Engineer: The target is a bacterial metal-sulfur cluster assembly factor, with this sequence: MLSKDELLELIRPVIDPEVGFSIVDMGLIYEAAHNEDGTVNVTMTLTTPMCPLGPQIADEVVATLEKHPDISQATLQWSFSPSWNPATMASDEVKWAMGIFS

The starting design is a 79-residue minibinder: SLPNSPAEARRFARDNFRAMKRALDAFKAYLEENPSPDSERLLERFEAALDEVRREVMAEAKKFLSPAEILEAIKEGLQ

Co-folded model of the target and the binder:
């Protein structure tokens, strides 16, 4: 079974097309778990509540995960609780790229 | 001096973010050693100046680098 960190590395190539950064580095993936039956559950959020690209990004996450031989199926759920806060959720390099020096 | 190639732009971004981080760390250390009612206001002004530098560095880096390459350069600078 893959760890959360290993799943995040698989997801990292998926880009938010509005800002050009990995959705992982932006802190948009709240949870990722690999189950004993080979399925993966992902919980993620969006930078804006009505991002029209949400379904496309979700499809890319699922498709990227399902390329892995140990992942039989991936499902993705949206969550907006907690609200996305880049100051606490984004990687240091994304924060500094965005002018958040915390 | 401004970069004119991807390799130069990567070093330019790395070095500038490294300098910004070192400057911010030094300023925060100064504020901790010199407590003042103005400390929050002074930090805000310092960060506003850093943001001006950040915008200039990002504008130059974007001429030669993808977003992913820029993040890698920043990551190296912040180490």
């Amino acid at each position: 079974m893959l760890s959360k960190d290993e799943l995040l590395e698989l997801i990292r190539p998926v880009i938010d097309p509005e800002v050009g950064f990995s959705i992982v580095d932006m802190g948009l993936i709240y949870e990722a778990a690999h189950n004993e039956d080979g399925t993966v559950n992902v919980t993620m959020t969006l930078t804006t509540p009505m991002c029209p690209l949400g379904p496309q990004i979700a499809d890319e996450v699922v498709a990227t995960l399902e390329k892995h031989p140990d992942i039989s199926q991936a499902t993705l759920q949206w969550s907006f609780s907690p609200s996305w806060n880049p100051a606490t959720m984004a990687s240091d390099e994304v924060k500094w790229a965005m002018g958040i020096f915390s | 001096s401004l970069p004119n190639s991807p390799a130069e732009a990567r070093r330019f971004a790395r070095d500038n973010f490294r300098a910004m981080k070192r400057a911010l760390d030094a300023f925060k250390a100064y504020l901790e050693e010199n407590p003042s009612p103005d400390s929050e206001r002074l930090l805000e002004r310092f960060e506003a100046a850093l943001d001006e530098v950040r915008r200039e560095v990002m504008a130059e880096a974007k001429k030669f680098l993808s977003p992913a390459e820029i993040l890698e350069a920043i990551k190296e600078g912040l180490q």

Which site does it cover?

Analyst: A helical stretch of the target from Asp92 to Met98, plus nearby loop residues Gly20, Phe21, Gly99 and Phe101. The binder's first helix meets Trp96, its second lies along Ala97 to Phe101, and its third reaches from Gly20 and Phe21 across the target helix. All structures and binding effects here are computed with a model, not measured.

Engineer: What do Glu47Gln and Arg55Ala do in the binder's second helix?

Analyst: This candidate scores above the start and becomes the running best. Gln47 rests against target Phe101 as the glutamate does, while position 55 has no steady target contact either way. A neutral amide may suit the aromatic neighbor better, but neither substitution can be credited alone.

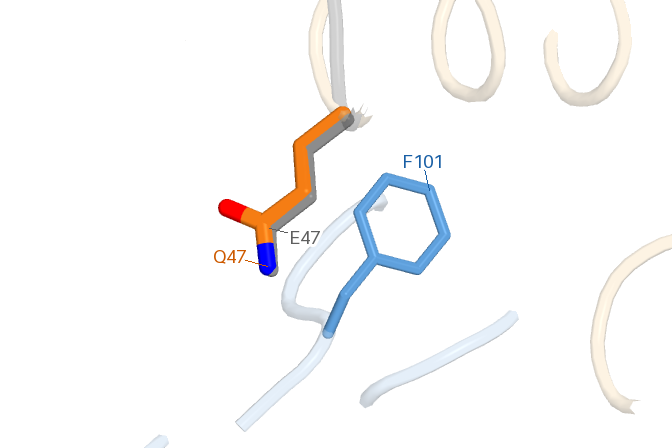
Glu47Gln beside target Phe101, with the old side chain gray, the new one orange and target residues blue. In every panel, a dashed line is a polar contact in that particular model; some don't hold up in repeat predictions, and the text doesn't count them.

Engineer: What about Met20Asp with Leu78Lys?

Analyst: They score far below the running best. Beforehand, Met20 grazes target Trp96, and Leu78 lies against target Asp92 and Trp96. Afterward, the binder cannot be placed reliably, possibly because charges replace nonpolar groups around the tryptophan ring.

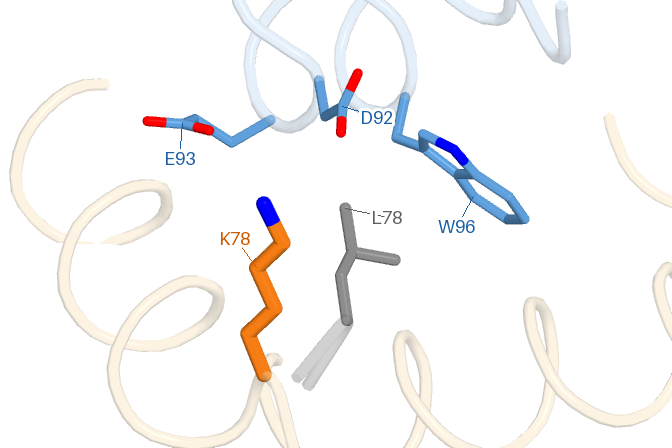
Leu78Lys overlaid on the earlier pose, with target Asp92, Glu93 and Trp96.

Engineer: And Lys21Gly, in the first helix?

Analyst: It is expected to hurt greatly. Binder Lys21 leans on target Trp96, and with glycine there is no dependable pose. Glycine removes the side chain and tends to loosen helices, and either effect could matter.

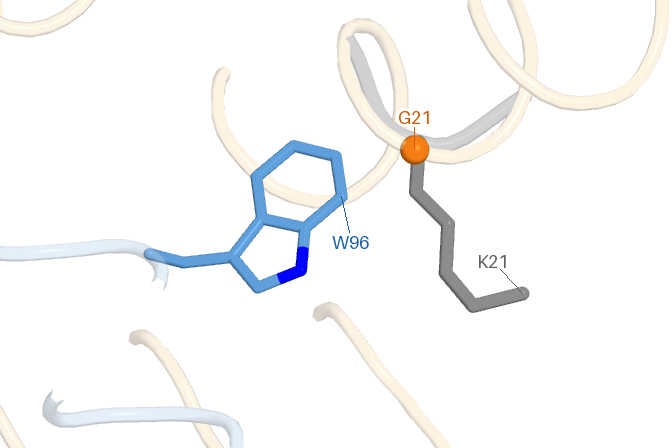
Lys21Gly on the earlier pose, next to target Trp96.

Engineer: How do Leu50Phe, Arg54Ser, Pro67Asp and Lys75Arg fare together?

Analyst: They score far below the running best, leaving the binder's position uncertain. Originally, Leu50 touches target Phe101, Pro67 touches target Gly20 and Phe21, and Lys75 meets target Glu93. Arg54 hydrogen-bonds to the target's Ala97 backbone and lies along Met98, Gly99 and Phe101. Serine is probably too short for that, though the other substitutions may contribute.

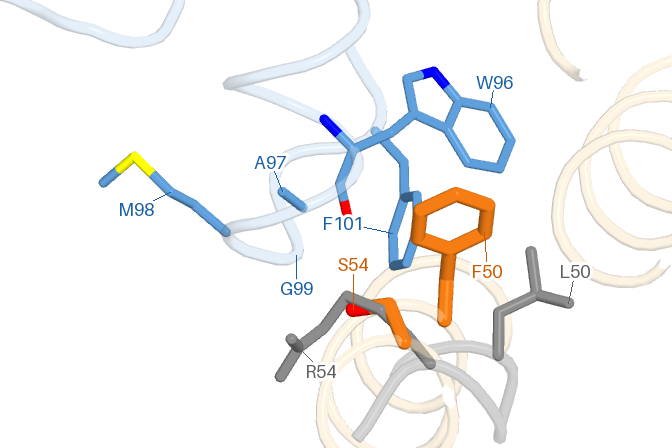
Arg54Ser and Leu50Phe on the earlier pose, with target Trp96 to Gly99 and Phe101.

Engineer: What happens with Lys21Arg, Pro67Arg, Ala68Glu and Leu71Arg?

Analyst: These are expected to hurt badly, and no clear complex emerges. In the running best, Leu71 on the third helix nestles against target Phe21, Glu93 and Val94, while Ala68 makes no lasting contact. Arginines at 67 and 71 might crowd the target's Phe21 with bulk and charge, but their effect is not isolated.

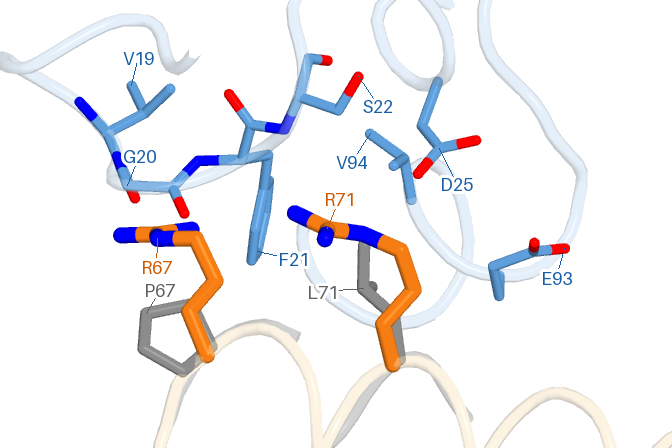
Leu71Arg and Pro67Arg on the earlier pose, near target Gly20, Phe21, Glu93 and Val94.

Engineer: What about Lys21Leu alone?

Analyst: It scores far below the running best, with no trustworthy pose. Since both glycine and leucine fall short, target Trp96 may need something particular to lysine, such as its long, flexible chain or a positive charge near the ring.

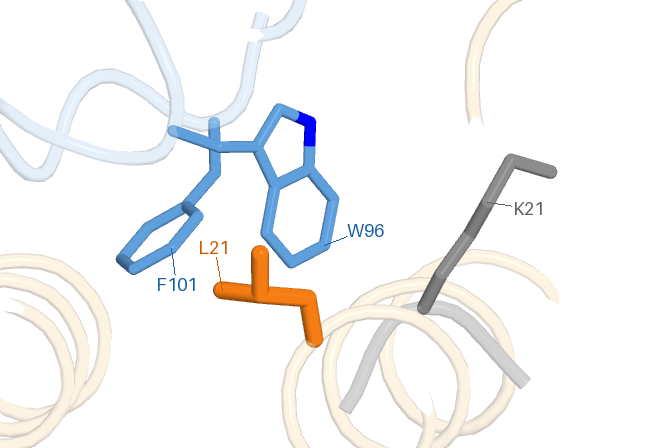
Lys21Leu overlaid on the earlier pose, with target Trp96 and Phe101.

Engineer: And Arg54Tyr, in the second helix?

Analyst: Tyrosine is expected to hurt greatly. It still touches target Gly99 and Phe101, but loses Met98 and hydrogen-bonds to the backbone of Trp96 instead of Ala97. The binder shifts, separating its Leu24, Asp51 and Met58 from target Trp96, Phe101 and Ala97, respectively. The rigid ring seems to make its own contacts at the expense of the wider fit.

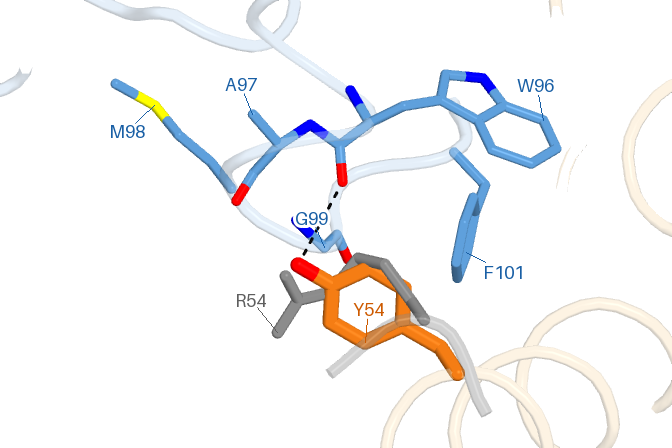
Arg54Tyr with target Trp96, Ala97, Met98, Gly99 and Phe101.

Engineer: How does Ile74Leu do in the third helix?

Analyst: This candidate scores below the running best. Both side chains sit against target Glu93 and Ala97, and binder Met20 even gains contact with target Trp96 and Phe101. The contacts do not explain the drop, though isoleucine's branching may fit better.

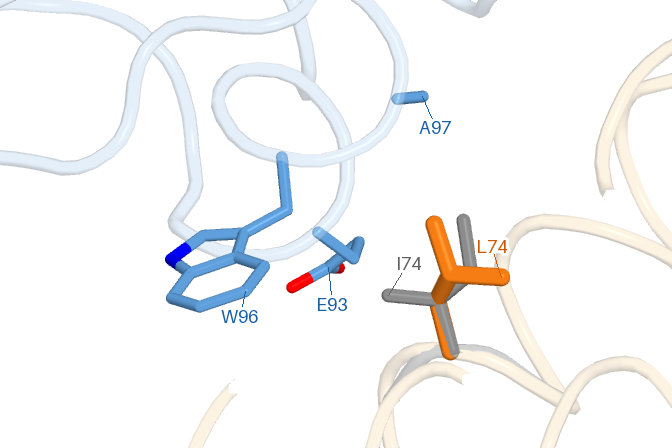
Ile74Leu beside target Glu93, Trp96 and Ala97.

Engineer: What of Leu50Ile with Arg54Glu?

Analyst: The pair scores far below the running best, and its docking is unresolved. Glutamate cannot donate a hydrogen bond to the target's Ala97 backbone as arginine does. That is a plausible cause, although altered branching beside target Phe101 may also count.

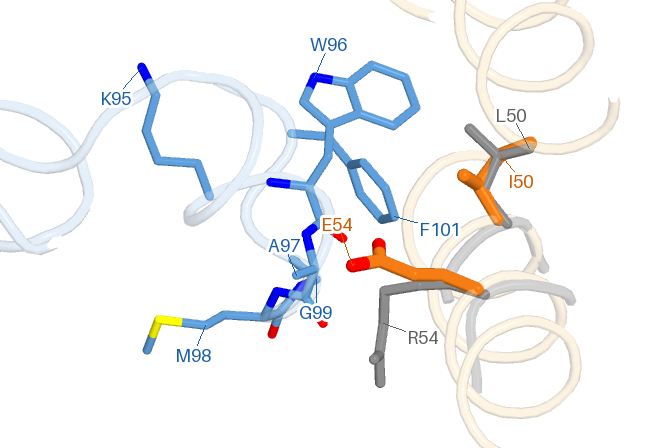
Arg54Glu and Leu50Ile on the earlier pose, with target Lys95 to Gly99 and Phe101.

Engineer: And Phe17Ile with Leu71Trp?

Analyst: Together they are expected to hurt severely, yielding no convincing pose. Phe17, on the first helix, normally rests on target Trp96. Isoleucine gives up that aromatic pairing, while tryptophan may be too large for leucine's place by target Phe21, Glu93 and Val94.

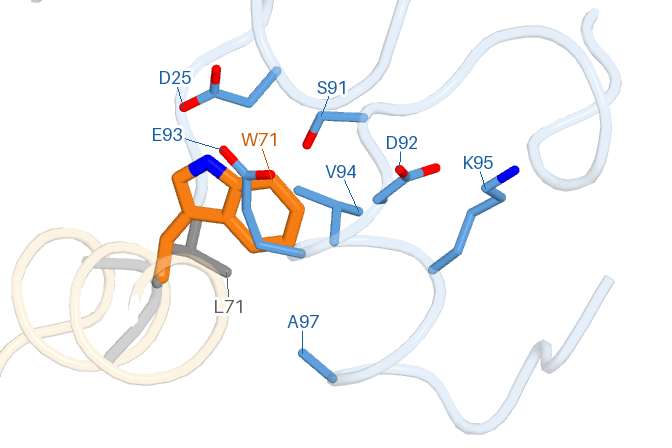
Leu71Trp on the earlier pose, near target Asp25, Glu93, Val94 and Ala97.

Engineer: How about Phe17Tyr, Ile74Leu, Lys75Ala and Leu78Phe?

Analyst: That candidate scores far below the running best and has no reliable placement. Ile74Leu is already unfavorable alone. Larger side chains at 17 and 78 might also crowd target Trp96, and alanine offers target Glu93 little to touch.

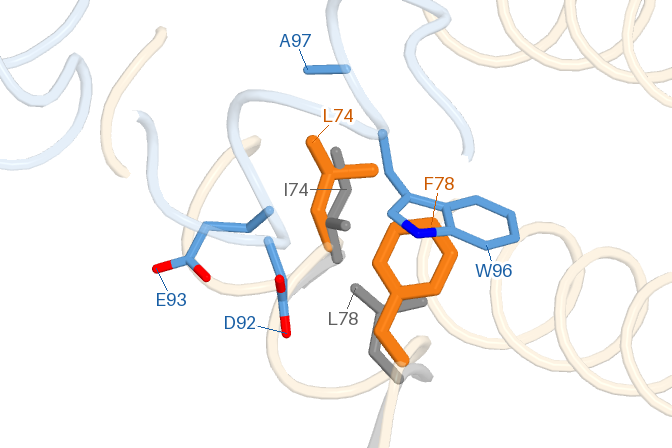
Leu78Phe and Ile74Leu on the earlier pose, with target Asp92, Glu93, Trp96 and Ala97.

Engineer: What do Phe17Leu and Leu50Glu do?

Analyst: They are expected to hurt greatly, and the complex becomes uncertain. One removes a ring from beside target Trp96, and the other puts a charge where leucine meets target Phe101. Either could spoil the nonpolar packing.

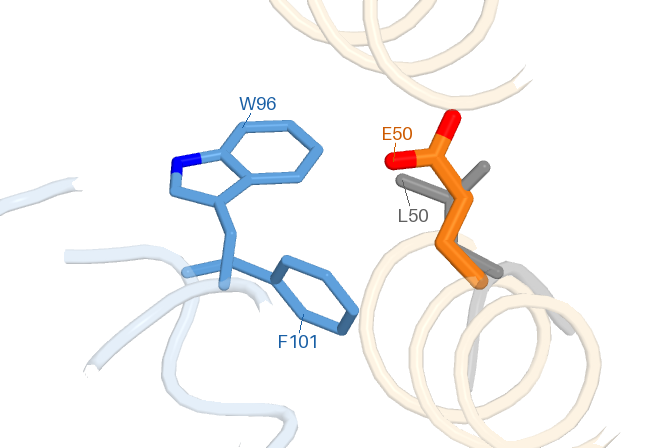
Leu50Glu overlaid on the earlier pose, with target Trp96 and Phe101.

Engineer: And Asp51Leu, in the second helix?

Analyst: It scores above the running best and is carried forward. Aspartate touches target Phe101, whereas leucine reaches Gly99 too. Binder Met20 gains contact with target Trp96 and Phe101, while Arg54 loses Gly99 and Phe101 but keeps its hydrogen bond. A nonpolar side chain plausibly suits this uncharged stretch of loop.

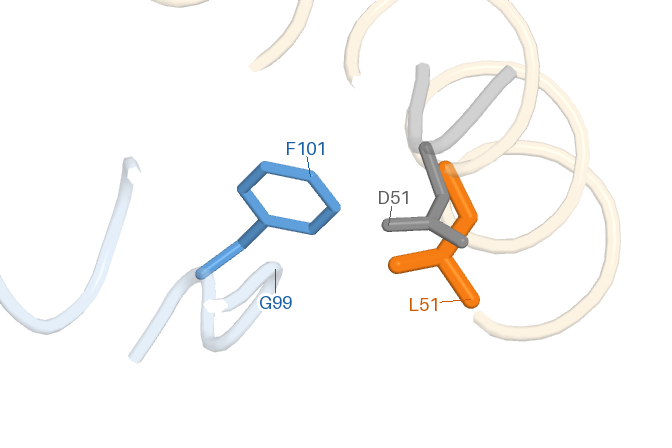
Asp51Leu beside target Gly99 and Phe101.

Engineer: What about Phe17Tyr, Gln47Tyr, Leu51Met and Leu71Val?

Analyst: The set scores far below the new running best, with no settled pose. It changes the partners of target Trp96 and Phe101 and shortens the side chain facing target Phe21 and Val94. Valine may not reach far enough, but the cause cannot be singled out.

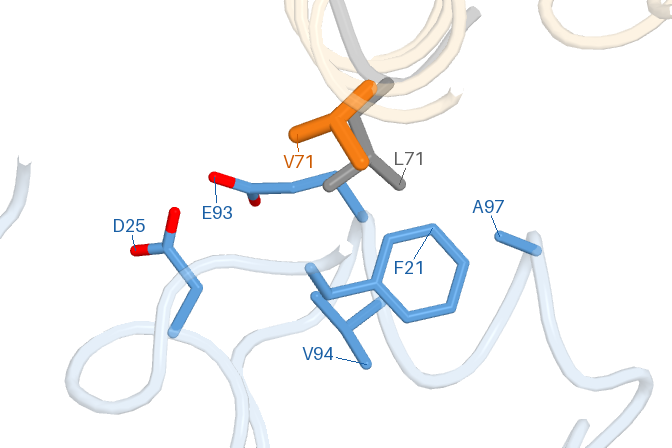
Leu71Val with target Phe21, Asp25, Glu93, Val94 and Ala97.

Engineer: And Leu50Ile, Leu51Met, Pro67Val and Leu71Arg?

Analyst: They are expected to hurt badly, and the binder's location is unclear. Leu50 and Leu51 had met target Phe101, while Pro67 and Leu71 had met target Phe21. Arginine in place of a packed leucine is one suspect, though both patches change at once.

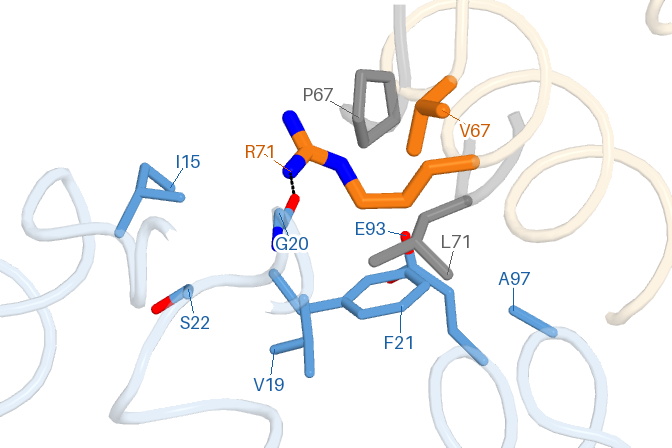
Leu71Arg and Pro67Val near target Gly20, Phe21, Glu93 and Ala97.

Engineer: How do Phe17Ala, Lys21Phe, Arg54Leu and Leu71Ser fare?

Analyst: They score far below the running best, without a credible pose. Alanine and serine remove nonpolar bulk, phenylalanine replaces the lysine by target Trp96, and leucine's side chain cannot hydrogen-bond to target Ala97. The damage may be spread across all three helices.

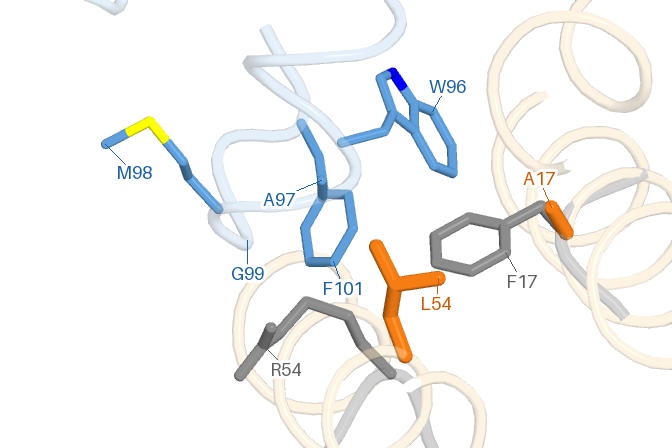
Arg54Leu and Phe17Ala on the earlier pose, with target Trp96 to Gly99 and Phe101.

Engineer: What about Phe46Leu, Leu51Asp, Pro67Gly and Lys75Arg?

Analyst: This candidate scores above the running best and replaces it. Position 46 has no steady target contact before or after. Asp51 keeps target Phe101 but loses Gly99, Gly67 only brushes target Gly20 and Phe21, and Arg75 meets target Glu93 as lysine does. Meanwhile, binder Arg54 gains packing against target Ala97, Gly99 and Phe101. That closer fit may explain the gain, but no single substitution earns the credit.

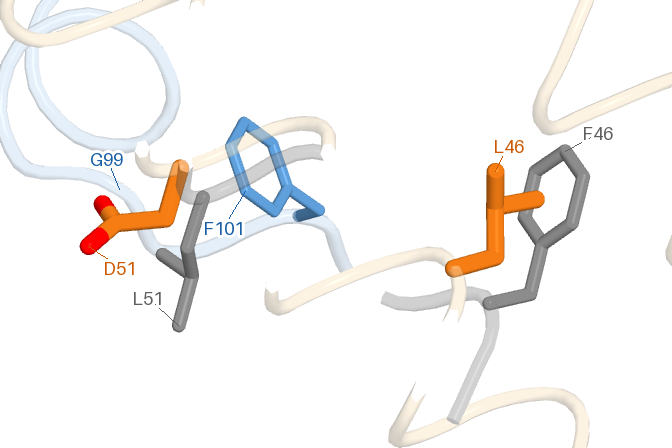
Leu51Asp and Phe46Leu, with target Gly99 and Phe101.

Engineer: Which design is best overall?

Analyst: That one, which scores far above the start and has a confidently predicted interface. It carries Phe46Leu, Glu47Gln, Arg55Ala, Pro67Gly and Lys75Arg, with position 51 back to aspartate.

Its sequence is: SLPNSPAEARRFARDNFRAMKRALDAFKAYLEENPSPDSERLLERLQAALDEVRAEVMAEAKKFLSGAEILEAIREGLQ

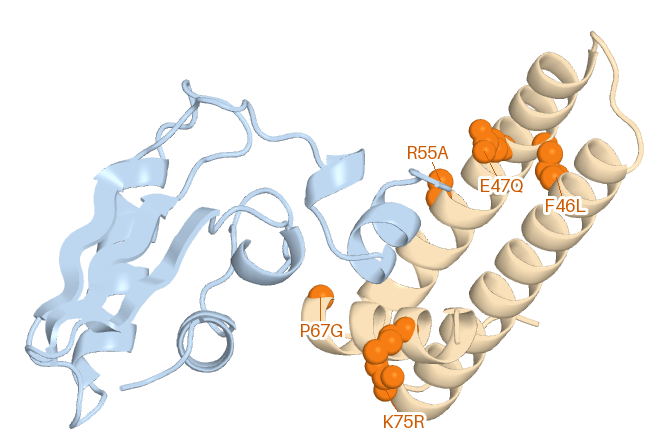
The whole final complex, with the target pale blue, the binder pale orange and side chains that differ from the start as orange spheres.

Engineer: So what does this target want from a binder?

Analyst: The predictions favor snug, largely nonpolar packing around target Trp96 and Phe101. Binder Phe17, Met20, Lys21, Leu24 and Leu78 surround the tryptophan, with lysine preferred over glycine or leucine at 21. Met20, Leu24, Gln47, Leu50 and Asp51 meet the phenylalanine, and 51 also accepts leucine. Position 54 favors arginine, a long hydrogen-bond donor that reaches the target's Ala97 backbone. Against the target helix, the preference is for aliphatic side chains like Leu71 and Ile74, with arginine or lysine at 75 beside target Glu93. Proline at 67 appears dispensable, at least alongside the accompanying substitutions.

The predictions argue against tyrosine at 54 and leucine at 74. Less certainly, because those substitutions come in groups, they also discourage charges at 20, 50, 71 or 78, replacing Phe17, and making 71 larger or smaller.